# Mutating a minibinder against a Bet v I/major latex protein domain

The target was a Bet v I/Major latex protein domain-containing protein from Rosoideae. Its site combined a β-strand, available for backbone pairing, with the face of a neighbouring helix.

The target sequence: MSSSRLGKLEADIEIKAPADKFHEIWARRTYQISNISPDKVASCELLEGDWGKEGSVIFWNYFLDGNAKVGKELFEAIDFDKNSVNWKVIEGDILQYYQSLKSSFQATPKAKGDEEGTCVHWTLEYEKLHDQVPDPLSKLQLIVSVVKDIDAYLTTQA

The starting minibinder, 86 residues long: MKIKEELKELMKPFDGVILVAYNPNGKVIKISLFIKSREPLTEEEKKEAEEVAEKIKKLFLKEYPEFTFKGFKIKGNIATLNFIKQ

Folding the sequences together gives this model.
């Protein structure tokens, strides 16, 4: 089924941290992100469920384009073997512009033996509420910045 | 989108990342250079980013002539080129 308002935005991000350590932050210790990247994420709070569990709901306070924003995300899938997470935005400021928005990543190790280096593939899939809505490039750019902050955190803690 | 090795080499000193949007009616590419400081860029860093961005712009348009350059912007410690194919 095709729609002129359906879109996909992606980036590949090279990081130094191990894939499983990177995944652990997002999947189980998501609340740490506001300490790691405080200029981008003011808070991340658990509203329903448990950390590390599919079906859990988290509440984000974050900064986008110089403005404070909020959102609720559902953990739709967490895969500890593939180092992936899938979220769906269920409430928040961004839904003023999008009928739906899903965010996901998979972290893949680059080399065996050293466990050094990871490729993070991040995807946003969305449906715009109307034709004038731009692609959420600023949102993915923010996510990339947070990913780099997490990488720096993980590589300086080792 | 596959990234030419020469473009990757230009982006590497600035920890560059390519963001790609796929739409039925067009394709948008942003190339973001993440200067490794969290602080706003110094004037020297801005000048260096502008010089690298011009090289990236020329190389990108040479390799992907179907795209149009739409602008360059520095915000905080991030410099971004914007390209559109319609």

Every structure and binding verdict here came from computation, not experiment. Each trial was compared with the best design so far, the baseline.

## Trial 1: Tyr22→Thr

Tyr22, on the binder's first strand, paired its backbone with target Lys8 and lay against Lys8 and Glu10. Threonine made the predicted interaction far weaker. No reliable pose emerged, so lost side-chain contact was only a possible cause.

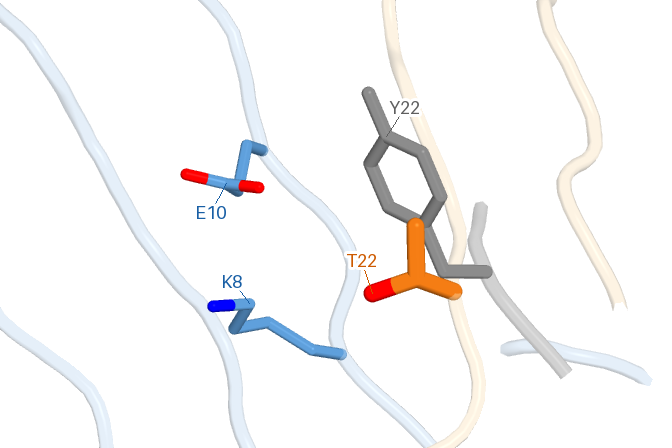
Tyr22→Thr by target Lys8 and Glu10, with the old side chain gray, the new one orange and target residues blue. Dashes in these pictures mark polar contacts in a single prediction; the text goes by what most predictions agree on, which may be fewer bonds.

## Trial 2: Asn23→Ile

Next door, binder Asn23 hydrogen-bonded to target Asp135. What followed from isoleucine was a large predicted impairment. It found no lasting partner, and binder Asp15 lost its salt bridge to target Lys148. A hydrocarbon probably made a poor neighbour for the target's carboxylate.

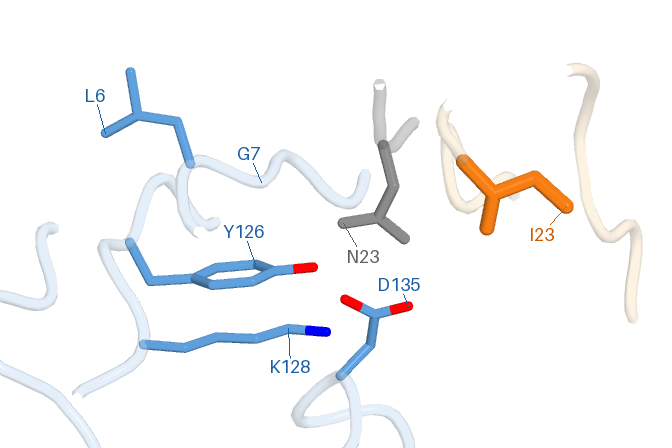
Asn23→Ile among target Leu6, Gly7, Tyr126, Lys128 and Asp135.

## Trial 3: Asn25→Asp

Asn25, in a binder loop, only grazed target Ser4. With aspartate, modelled binding moved sharply downward. The variant could not be placed with confidence, and so faint a contact did not explain why.

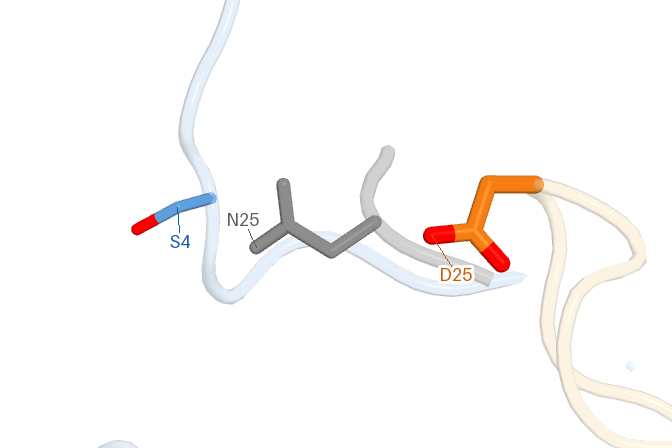
Asn25→Asp near target Ser4, with the variant laid onto the earlier pose.

## Trial 4: Arg38→Leu

Arg38, in another binder loop, had no consistent target contact. The leucine variant was predicted to come out behind the baseline. Leu38 met target Gln141, but the pose shifted, and despite some new contacts, hydrogen bonds to target Lys148 and Asp135 disappeared. Those losses may have outweighed the gains.

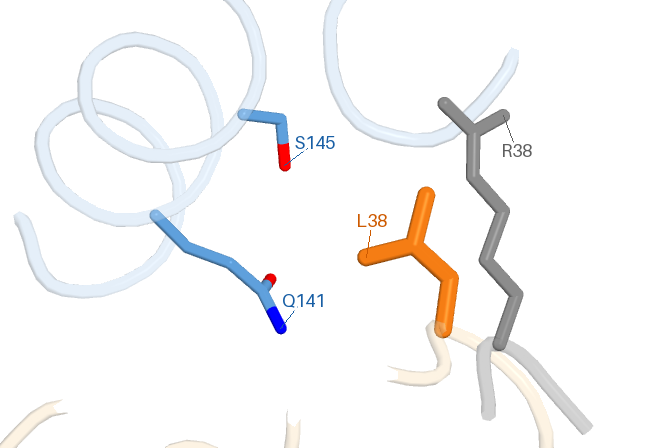
Arg38→Leu by target Gln141 and Ser145, with the old binder laid onto the new pose.

## Trial 5: Pro24→Gly

Pro24, just past the binder's first strand, rested on target Ser3 and Ser4. The computed verdict on glycine was a gain, and it entered the baseline.

Gly24 itself only brushed the target. Elsewhere, binder Lys4 gained a salt bridge to target Asp12 and binder Leu19 reached target Ala11 and Leu137, although a few other contacts went. Trading proline's rigid ring for a flexible residue plausibly let the strand settle differently.

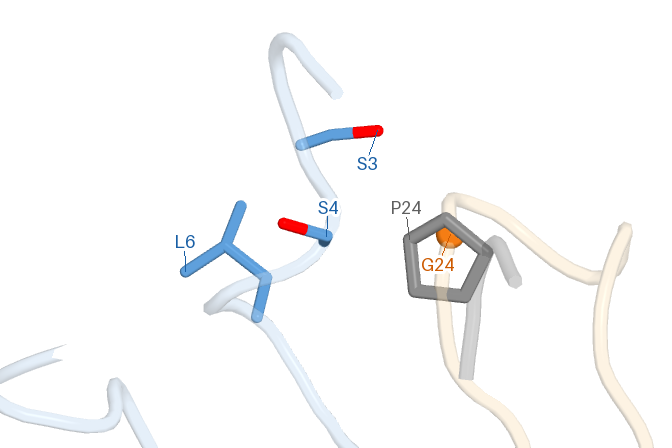
Pro24→Gly beside target Ser3, Ser4 and Leu6.

## Trial 6: Arg38→Leu

Leucine was tried again, now alongside Gly24, with binder Arg38 still lacking a steady partner. This variant was a keeper, predicted to bind better, and became the baseline. Leu38 again met target Gln141, binder Ile78 gained contact with target Leu137, and the earlier losses did not recur. The mutation's value evidently depended on the residue at position 24.

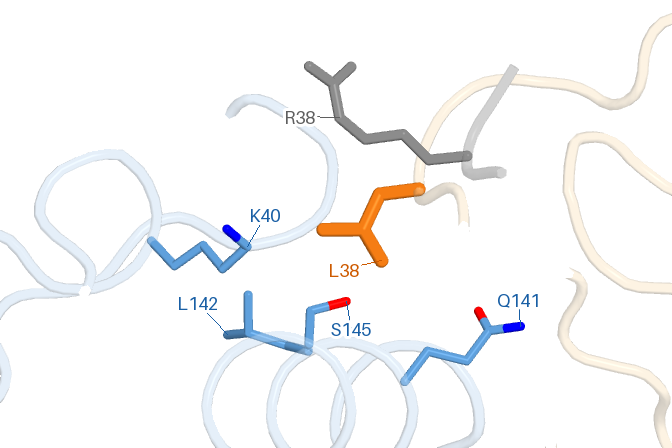
Arg38→Leu among target Lys40, Gln141, Leu142 and Ser145.

## Trial 7: Tyr22→Thr + Phe34→Val

Binder Tyr22 now also hydrogen-bonded to target Glu10, while Phe34, on the binder's second strand, covered target Gln141 and Val144. The pair left the predicted interaction about as strong as before, and the baseline stayed.

Thr22 kept only its backbone pairing, and Val34 only Gln141. A new backbone bond from binder Gly24 to target Leu6 may have compensated.

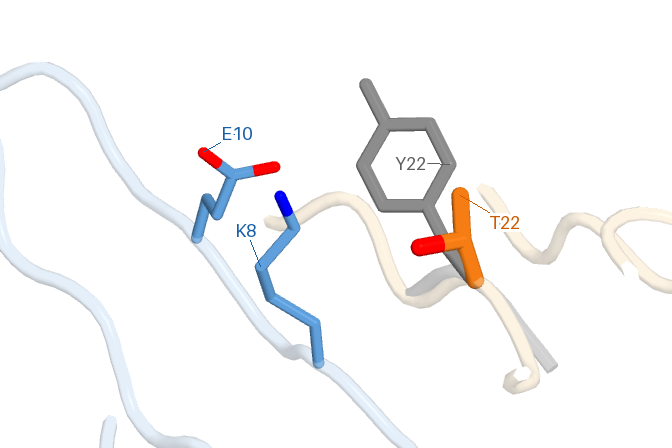
Tyr22→Thr beside target Lys8 and Glu10.

## Trial 8: Asn77→Ser

Asn77, in a binder loop, hydrogen-bonded to target Gln141. Changing it to serine had essentially no net effect on modelled binding and was not carried forward. Serine made the same bond, suggesting that either small polar residue could serve.

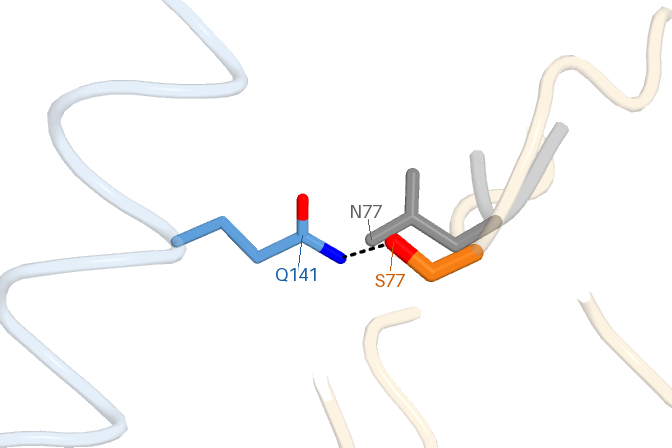
Asn77→Ser beside target Gln141.

## Trial 9: Tyr22→Thr + Ile35→Lys

Binder Tyr22 engaged target Lys8 and Glu10, whereas the binder's loop residue Ile35 had no regular partner. With both replaced, predicted binding fell steeply. Thr22 gave up the side-chain contacts, Lys35 scarcely reached target Gln141, and binder Asp15 lost its backbone bond to target Lys148. Little seemed to offset the losses, though neither mutation could be blamed alone.

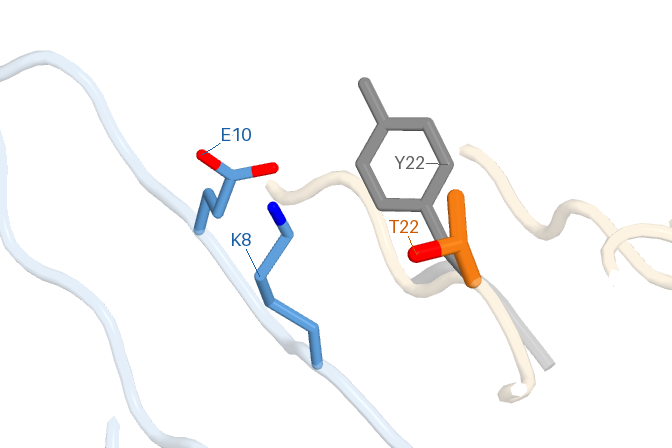
Tyr22→Thr with target Lys8 and Glu10.

## Trial 10: Val17→Glu + Tyr22→Thr

On the binder's first strand, Val17 sat against target Val144, and Tyr22 against target Lys8 and Glu10. This double mutant was expected to trail the baseline.

Glu17 formed a salt bridge with target Lys148, and binder Gly24 gained backbone bonds. However, tyrosine's side-chain contacts went, as did hydrogen bonds to target Lys148 and Asp135, apparently a poor exchange.

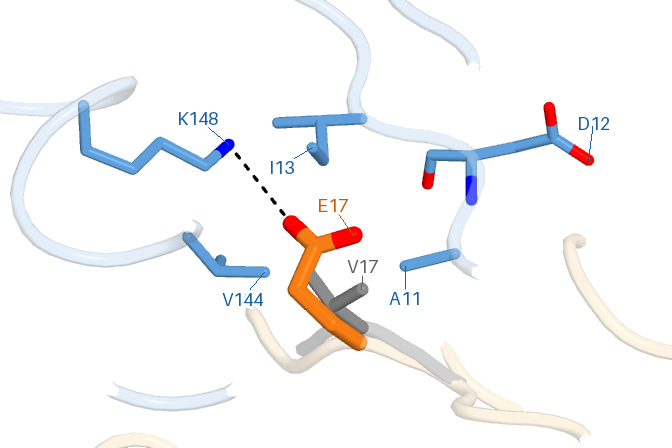
Val17→Glu near target Ala11, Asp12, Ile13, Val144 and Lys148.

## Trial 11: Ala21→Pro

Binder Ala21, within the pairing strand, touched target Asp135. The computed verdict on proline was a heavy loss. No dependable pose remained. Proline lacks an amide hydrogen and restricts the backbone, so it probably distorted the strand.

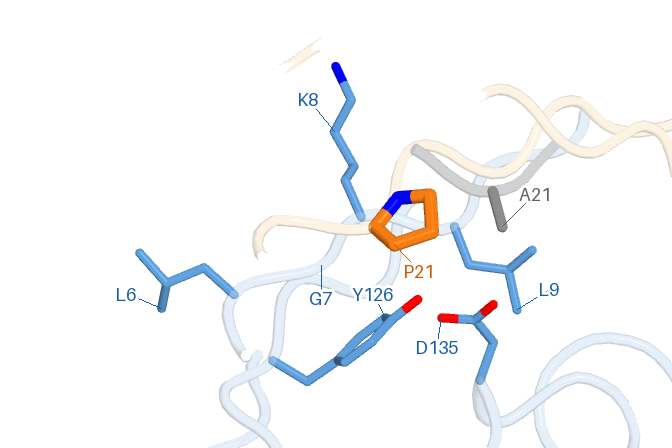
Ala21→Pro, laid onto the earlier pose, near target Leu6 through Leu9, Tyr126 and Asp135.

## Trial 12: Val20→Glu

Binder Val20 paired backbone to backbone with target Glu10. The glutamate variant was one to drop, predicted to bind far worse. It put a negative charge close to Glu10, and both binder Leu19 and Ala21 lost packing contacts. Repulsion between the carboxylates was the likely cause.

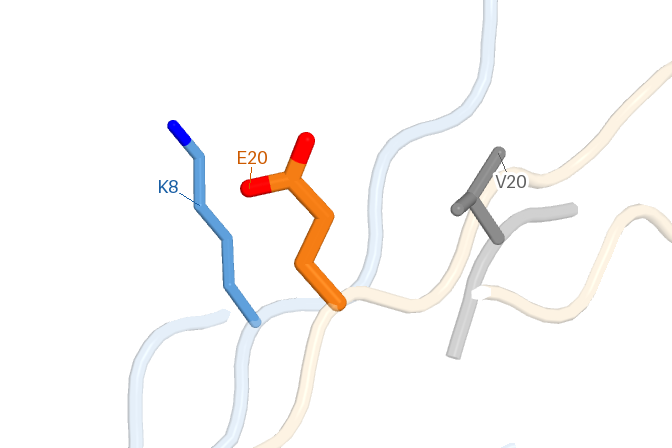
Val20→Glu near target Lys8, with the old binder laid onto the new pose.

## Trial 13: Leu19→Ala + Tyr22→Arg

Binder Leu19 nestled against target Ala11, Leu137 and Leu140, while binder Tyr22 held target Lys8 and Glu10. Together the mutations made the predicted interaction stronger, and both joined the baseline.

Ala19 made only glancing contact. Arg22 kept the backbone pairing and formed a salt bridge to Glu10, which binder Lys4 relinquished, and binder Gly24 gained backbone bonds to target Ser3 and Leu6. Complementary charge and reduced bulk could each have helped, but this trial could not separate them.

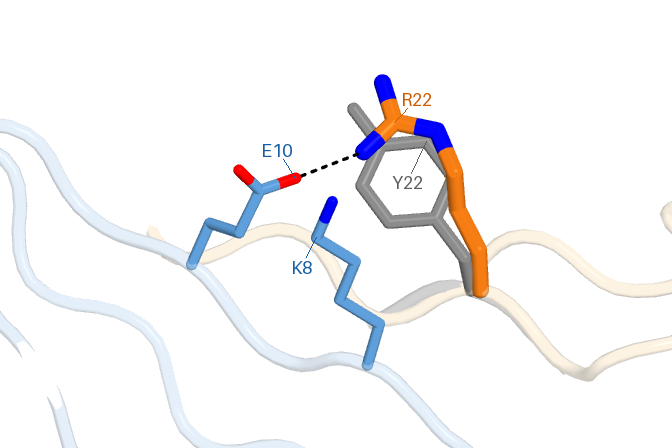
Tyr22→Arg beside target Lys8 and Glu10.

## Trial 14: Ala19→Leu

Binder Ala19 skimmed target Leu9, Glu10, Ala11 and Leu140. Restoring leucine alone impaired modelled binding. Leu19 recovered its old contacts, but binder Phe34 lost target Leu140 and binder Leu38 lost target Leu142. Alanine therefore contributed in its own right, perhaps by letting those side chains approach the helix.

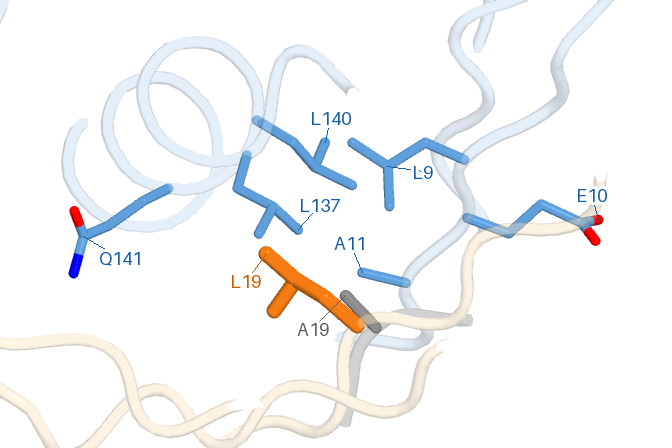
Ala19→Leu among target Leu9, Glu10, Ala11, Leu137, Leu140 and Gln141.

## Trial 15: Val17→Glu

Binder Val17 still leaned on target Val144. With glutamate as the only mutation, computed binding moved far downward. Glu17 bridged to target Lys148, yet Lys4 and Lys8 on the binder's helix lost their salt bridges to target Asp12 and Glu14. A carboxylate beside the hydrophobic target residues Ile13 and Val144 probably cost more than its ion pair returned.

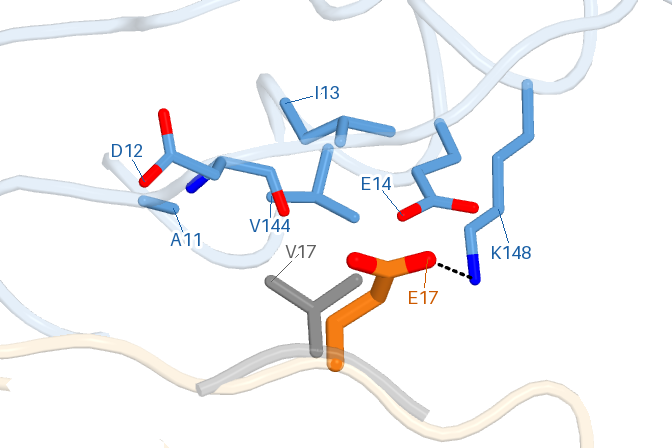
Val17→Glu near target Ala11 through Glu14, Val144 and Lys148.

## Trial 16: Arg22→Thr + Phe34→Val

Binder Arg22 bridged to target Glu10, and binder Phe34 spanned target Leu140, Gln141 and Val144. The smaller pair was predicted to finish behind the baseline. Thr22 kept its backbone bond without the bridge, Val34 reached only Gln141, and binder Leu38 lost some packing. Either lost charge or lost coverage could have been responsible.

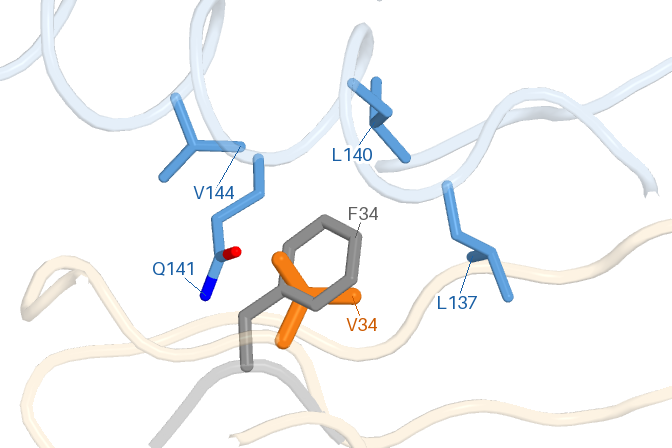
Phe34→Val against target Leu137, Leu140, Gln141 and Val144.

## Trial 17: Val17→Glu + Ala19→Leu

Binder Val17 contacted target Val144, and binder Ala19 lightly touched the target's strand and helix. The computed verdict on replacing both was a large loss. Glu17 again bridged to target Lys148 and Leu19 met target Leu137 and Leu140, but binder Phe34 lost Leu140 and binder Asp15 lost its backbone bond. This fitted the setbacks seen with each mutation separately.

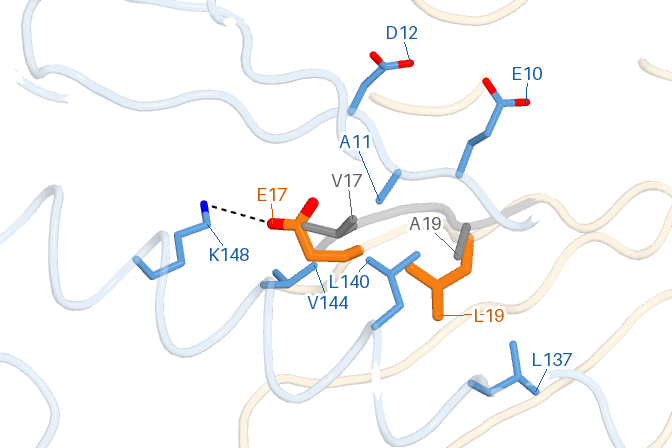
Val17→Glu + Ala19→Leu near target Glu10 through Asp12, Leu137, Leu140, Val144 and Lys148.

## Leu19→Ala + Tyr22→Arg + Pro24→Gly + Arg38→Leu

The best design came from trial 13. It had a confidently modelled interface and was predicted to bind far better than the start.

Its sequence: MKIKEELKELMKPFDGVIAVARNGNGKVIKISLFIKSLEPLTEEEKKEAEEVAEKIKKLFLKEYPEFTFKGFKIKGNIATLNFIKQ

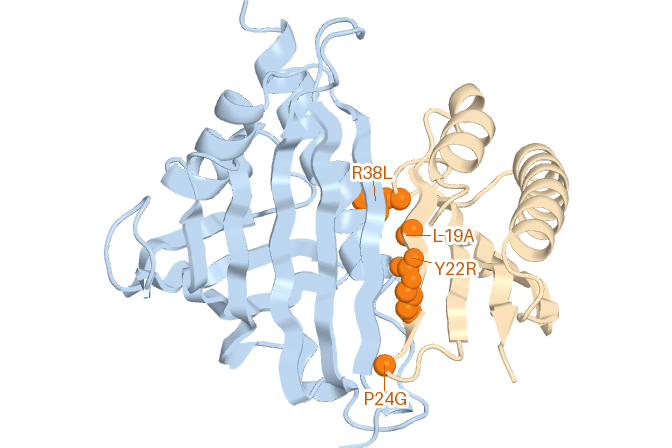
The final complex, with the target pale blue, the binder pale orange and side chains that differ from the start as orange spheres.

## What this target wanted

The predictions favored a binder strand paired with the target's, with Val20 bonded to target Glu10, Arg22 to target Lys8, and the flexible Gly24 just beyond to target Ser3 and Leu6. Along that strand they preferred hydrophobic valine at 17, small alanines at 19 and 21, and a side chain at 22 able to engage Glu10. Binder Lys4 and Lys8 complemented target Asp12 and Glu14.

Against the target helix, the favored design placed hydrophobic Phe34, Ile78 and Leu38, the last helping only once Gly24 was present. Either asparagine or serine at binder position 77 satisfied target Gln141.

The predictions disfavored acidic residues at binder positions 17, 20 and 25, proline at 21, isoleucine at 23 and, in most settings, threonine at 22. They also argued against gaining a local contact at the expense of the wider interface.